The target was the beta subunit of a bacterial C-deglycosylation enzyme.

Target sequence: MLDRECIQSRGFRNVENQGKITGFQFNIRSLYYRGLWLSQLRPATITVDGETFSGDQVTWTISGVTYEQEEILKLGDVHWGLLEPATLTVRKEGGLKPGTHDIELTYQYSSSYFPPAMDTLLSSAPHNRKLILVQ

Starting minibinder sequence: GLNYREKLELFLDALKKIDADDTEEIKSLGESAFLFADEYFADEGADGRKLANIYILWMLSDKSIKTTKKYARESIKITKKILKKL

Predicted complex (target, then binder):
Amino acid sequence: MLDRECIQSRGFRNVENQGKITGFQFNIRSLYYRGLWLSQLRPATITVDGETFSGDQVTWTISGVTYEQEEILKLGDVHWGLLEPATLTVRKEGGLKPGTHDIELTYQYSSSYFPPAMDTLLSSAPHNRKLILVQ
Amino acid sequence: GLNYREKLELFLDALKKIDADDTEEIKSLGESAFLFADEYFADEGADGRKLANIYILWMLSDKSIKTTKKYARESIKITKKILKKL
């Protein structure tokens, strides 16, 4: 069951690789009712407790496949549906400490309803949520 | 990972923030906290299950600021009871 918000309350955790915490992740859902093709996405910027992550610090996992942000713009035949969460994974050595964190997410998407110069205007508002990290 | 006491203390800290704030932000924090309890406390005896069940009660409610604070206060009461026994 997905929350109504973009940033989901389930799935907020540190990420471990071979016994080492290499970052953290959280889930998001598309708020666009038609869903989105991945080539419509623009790179996400994530701020956690005032620290900003962007570019190659962030990956997207959709339908079990993980993409670097530069790869997404090239994928016109992969769809992210309204009811399917995406996982954003942030590279940060040591991850986050347990406790409540402020997460701010900004990402944009292009829409076929607008001229090219305006194609991302409706999607640029930040999403904010406080989540509790356990591990 | 964190043990039961440590998870309860993180939960309590979040609940106190809900109780202390009157903005719309507490609805989202409330949902996150009640779901946290549902995820981590459902198998922790009768009182842990009470905490976990608050999520369903909140989901069936009007989810107003007033109602969210009501459930946060009930959760605080139960959490303090558990912590006193541990």

All structures were computed rather than measured, and every effect described rests on a prediction model's score for the interface.

The first candidate carried A33G, in helix 2 of the binder, and was inferior by the score to the starting design. Neither molecule could be placed on the target with confidence, so no contact explained the difference. Glycine generally destabilizes a helix, which may have contributed. The starting design remained the template.

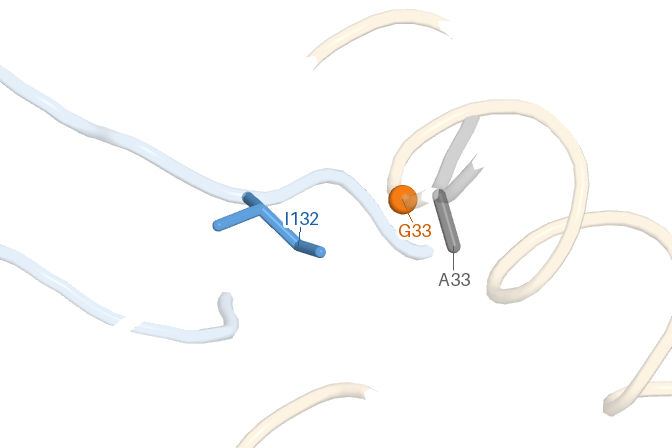
The A33G substitution beside target I132, with the old side chain in gray, the new one in orange and target residues in blue. Each close-up shows one of several predicted models, with close polar atoms joined by dashes; the text counts only contacts that most of the models share.

With L29D/L35Y, both in helix 2, the modelled interface deteriorated. One leucine had become a charged residue and the other a larger aromatic one. The binder's position was uncertain before and after, neither substitution could be blamed individually, and both were discarded.

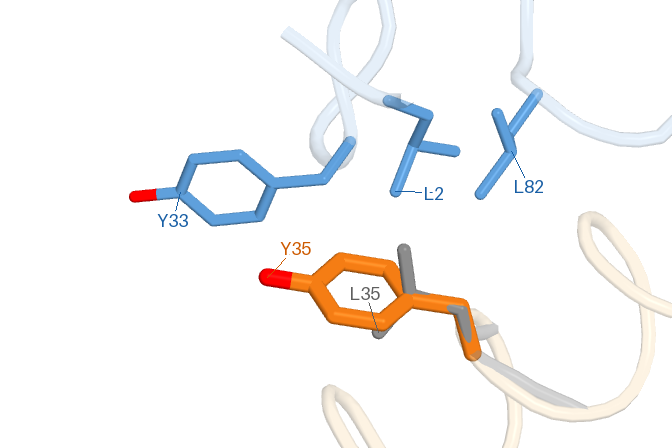
L35Y with target L2, Y33 and L82, the old binder being laid onto the new pose.

The next candidate, E39L, was inferior by the score. It replaced an acidic side chain on helix 2 with a hydrophobic one, but the model still offered no reliable arrangement of the two chains from which to read a cause. The template kept E39.

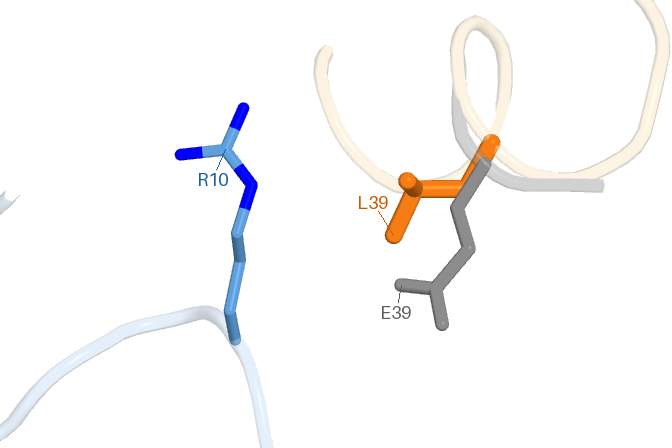
E39L shown with target R10.

E31R, also in helix 2, left the score essentially unchanged. Reversing the charge did not settle the binder on the target, so the result said little about what this position preferred. The substitution was not retained.

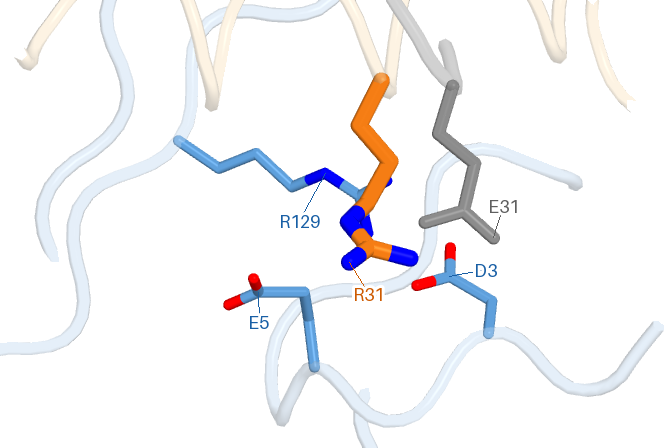
E31R shown with target D3, E5 and R129.

When D38E was introduced into helix 2, the modelled interface improved. The binder now took up a defined position, with its E38 forming a salt bridge to R10 in a target loop. Glutamate has the same charge as aspartate but is one methylene group longer and better suited to a helix. The extra reach probably allowed its carboxylate to meet the arginine. This candidate became the template.

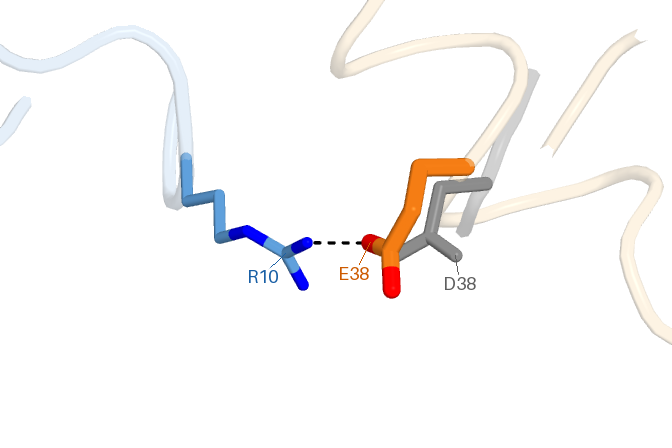
D38E shown with target R10.

The helix 2 pair E25R/S28A was greatly inferior by the score. In the template, binder E25 formed a salt bridge with K130 on a target strand, while binder S28 lightly brushed target E5, N128, R129 and K130. After substitution, the model could no longer place the binder reliably. An arginine would be expected to repel the lysine that glutamate had attracted, although the simultaneous loss of the serine hydroxyl prevented a clean attribution. Neither change was kept.

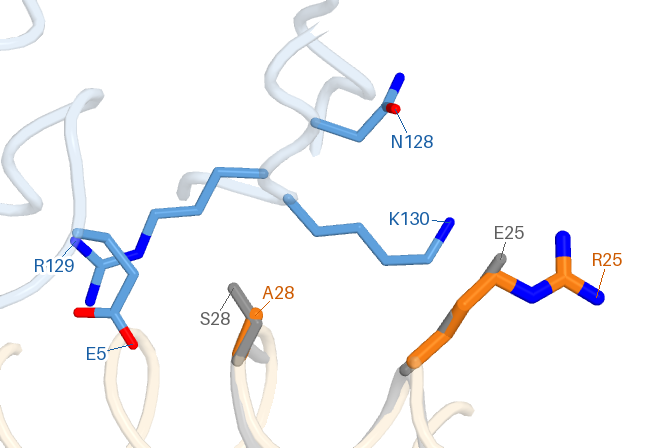
S28A and E25R shown with target E5, N128, R129 and K130.

E31Y caused the modelled interface to deteriorate sharply. Binder E31 had lain near target E5, a pairing of like charges that appeared unfavorable, yet replacing it with a neutral tyrosine left the complex without a dependable arrangement. That contact did not explain the result, though the bulky ring may have been hard to accommodate. E31 stayed in the template.

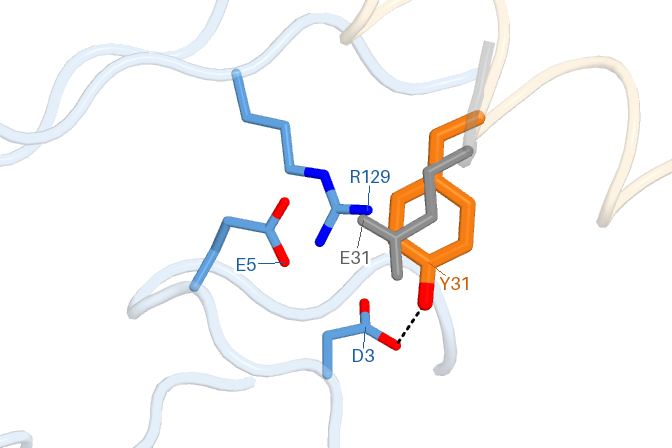
E31Y shown with target D3, E5 and R129.

The candidate bearing L29T/E39Y was far inferior by the score. Binder L29 had rested against target K130, and binder E39 had made glancing contact with target R10. With both replaced, the binder's placement became uncertain. Threonine offered less hydrocarbon surface to the lysine's long side chain, and tyrosine removed a negative charge near the arginine. Either could have been responsible, and the pair was dropped.

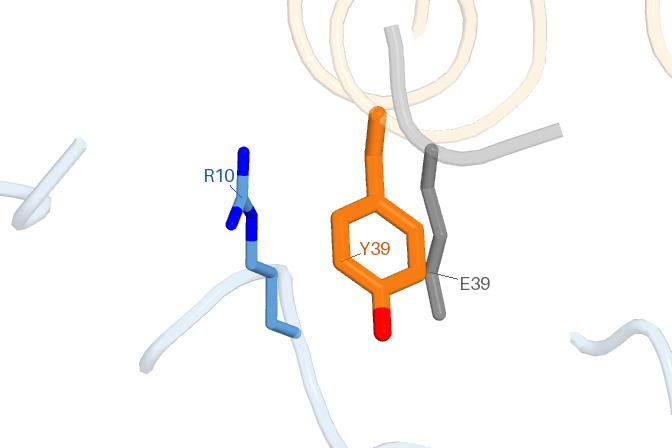
E39Y shown with target R10.

With S32A, in helix 2, the modelled interface improved. The serine had made hydrogen bonds to target R129 and the backbone of target K130, whereas the alanine simply nestled against K130. Elsewhere, binder S28 settled against K130 and binder L29 against target T100. Binder A14 lost its contact with target I132, and binder E25 came near the like charge of target D102.

Hydrogen bonds at an interface must repay the cost of stripping water from their partners. Here a small, nonpolar, helix-favoring residue apparently served better, perhaps by letting the helix sit more comfortably on the target strand. S32A was carried forward alongside D38E.

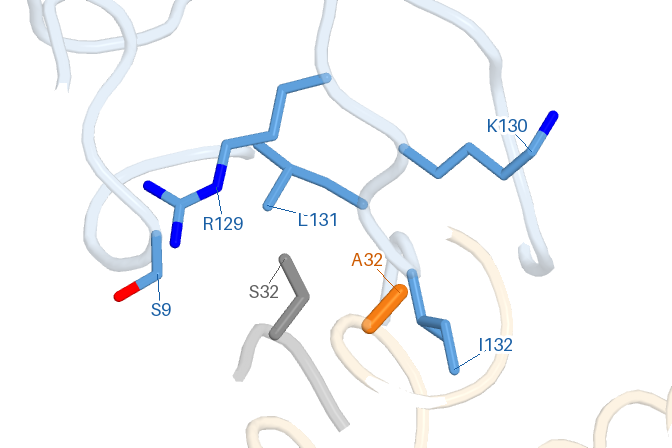
S32A shown with target S9, R129, K130, L131 and I132.

E25S alone produced a candidate that was much inferior by the score. It removed the binder glutamate's proximity to target D102, but also its salt bridge to target K130, and the model lost confidence in the binder's position. Together with the earlier E25R/S28A result, this suggested that attraction to the lysine outweighed any repulsion from the aspartate. The template retained E25.

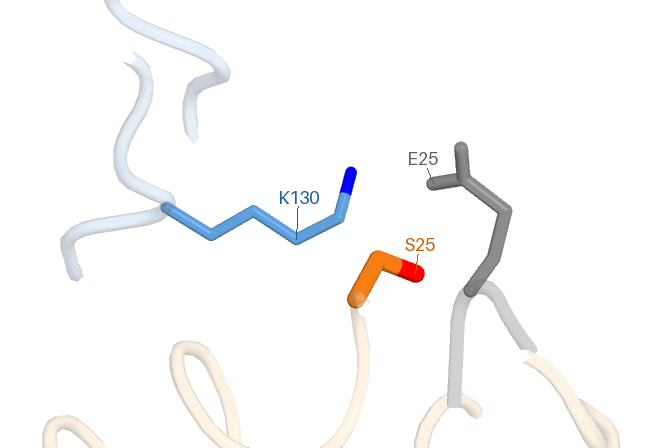
E25S shown with target K130.

The helix 2 substitution F36M was superior by the score. The phenylalanine had lain against target I132 and V134, while the methionine touched only V134. New contacts appeared between binder L2 and target P98, binder L10 and target G99, and binder E25 and the body of target K130. E25 also ceased to sit close to target D102, while binder S28 and A32 gave up their packing against K130.

A flexible methionine in place of a rigid ring may have let the binder shift, bringing helix 1 and the preceding loop onto the target. F36M joined the template.

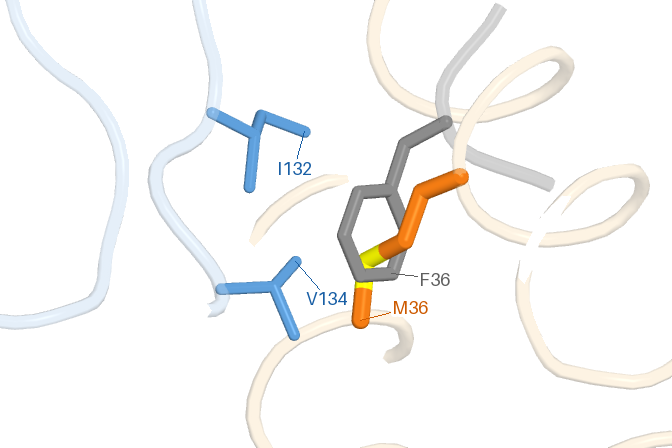
F36M shown with target I132 and V134.

On introduction of F11H/W58Y, in binder helices 1 and 3 respectively, the modelled interface improved. Neither position maintained contact with the target before or after. The only new feature was the approach of binder E31 to the like charge of target D3, which did not account for the gain. An indirect effect through the binder's own fold was possible, but could not be assigned to either substitution. Both were carried forward.

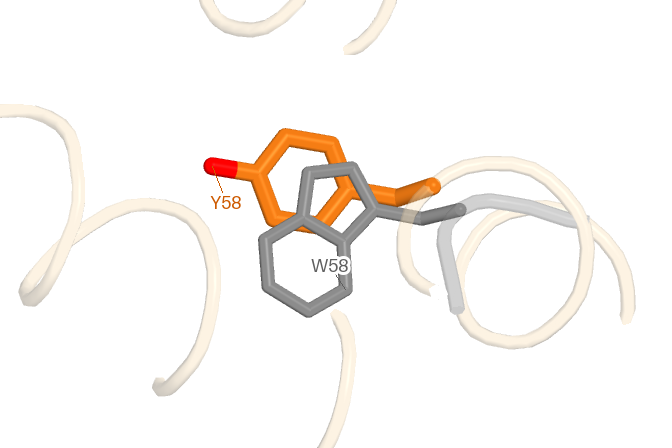
W58Y, with no target residue near enough to be drawn.

L10T, in helix 1, made the modelled interface deteriorate severely. The binder's leucine had fitted against target P98 and G99, whereas the threonine only grazed G99 and I132. Proline and glycine present a surface that a hydrophobic side chain can approach closely, and the shorter, more polar threonine seemed unable to cover it. L10 was kept.

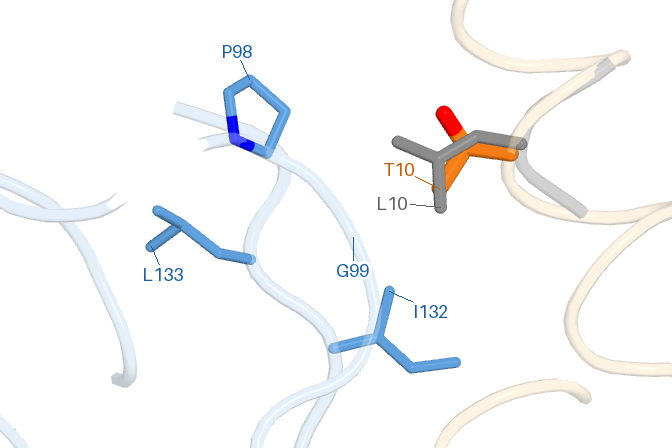
L10T shown with target P98, G99, I132 and L133.

Y55F/S75A, which removed a hydroxyl group from each of binder helices 3 and 4, was inferior by the score. Position 55 made only marginal contact with target R10 as either tyrosine or phenylalanine, and position 75 had no persistent target partner in either form. The contacts thus gave no explanation, and the template was unchanged.

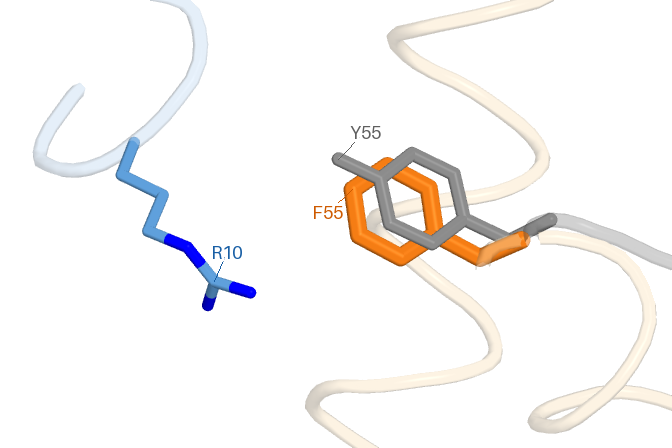
Y55F shown with target R10.

With A32L/E39Q, both in helix 2, the modelled interface deteriorated greatly. In the current template, binder A32 sat against target L131 and I132, and binder E39 formed a salt bridge with target R10. The candidate had no trustworthy placement. Leucine may have been too large for a space that suited alanine, while glutamine kept the shape of glutamate but lacked the charge to pair with arginine. The two effects could not be separated, and neither substitution was adopted.

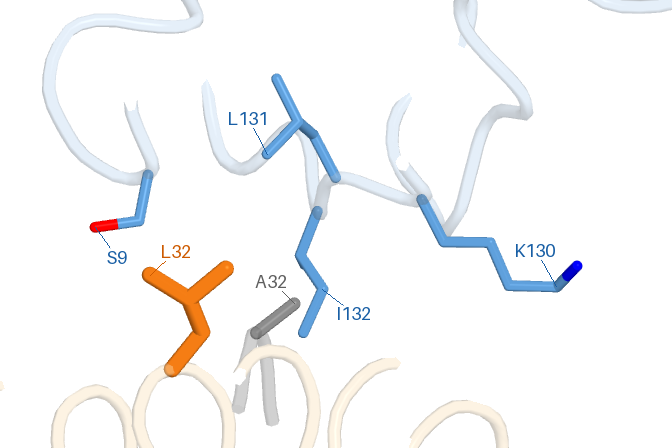
A32L shown with target S9, K130, L131 and I132.

The helix 2 candidate S28D/E31G was inferior by the score. Like the serine before it, binder D28 made a hydrogen bond to the backbone of target K130, and it also pressed against R129 and K130. Binder E31 had formed a salt bridge with target R129 despite lying near the acidic D3 and E5, whereas glycine kept no lasting target contact. The lost bridge or a less stable helix may have outweighed the relief of repulsion, although a cost from the aspartate could not be excluded. The pair was rejected.

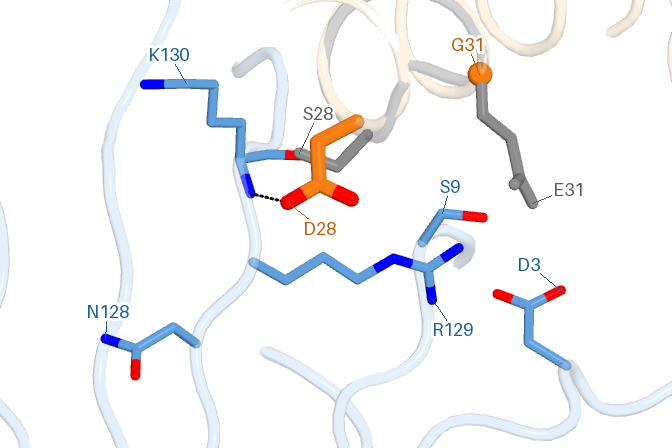
S28D and E31G shown with target D3, S9, N128, R129 and K130.

The best design overall was therefore the template carrying F11H/S32A/F36M/D38E/W58Y. It was far superior to the starting design by the score, and its interface was predicted with confidence.

Final sequence: GLNYREKLELHLDALKKIDADDTEEIKSLGEAAFLMAEEYFADEGADGRKLANIYILYMLSDKSIKTTKKYARESIKITKKILKKL

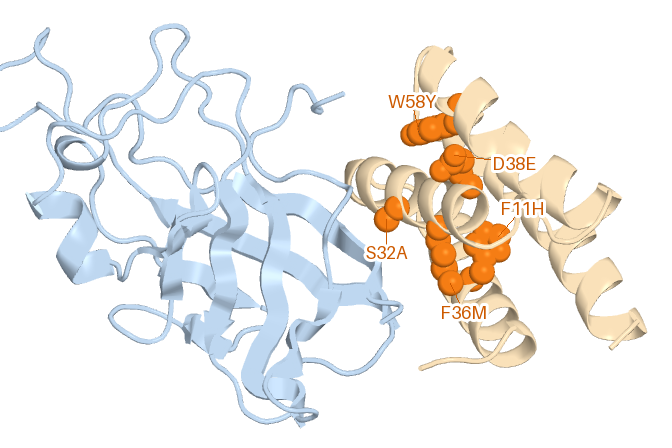
The whole final complex, with the target in pale blue, the binder in pale orange and the side chains that differ from the start as orange spheres.

For this target, the predictions favored a helix with a nonpolar center and acidic flanks, laid against the strand running from R129 to L133. Binder E25 paired with target K130, E31 with R129, and both E38 and E39 with R10, while binder S28 hydrogen-bonded to the K130 backbone. Single substitutions gave the clearest support for glutamate at positions 25 and 38.

In the center, the predictions preferred a small alanine at binder position 32, against target L131 and I132, and a flexible methionine at 36, against V134. Binder L29 covered target T100, K130 and I132, and binder L35 lay against S9 and R10. A second patch placed binder L10 on target P98 and G99, assisted by binder L2 on P98, while binder K7 and Y40 met the end of the target chain around V134.

The predictions disfavored removing the charge at binder position 25, putting tyrosine at 31, or replacing L10 with a shorter polar residue. Neutralizing E39, replacing L29 with a polar residue and enlarging A32 also appeared best avoided, though that evidence came from paired substitutions or uncertain placements. A nearby like charge was not sufficient reason to remove a glutamate that also had a basic partner on the target.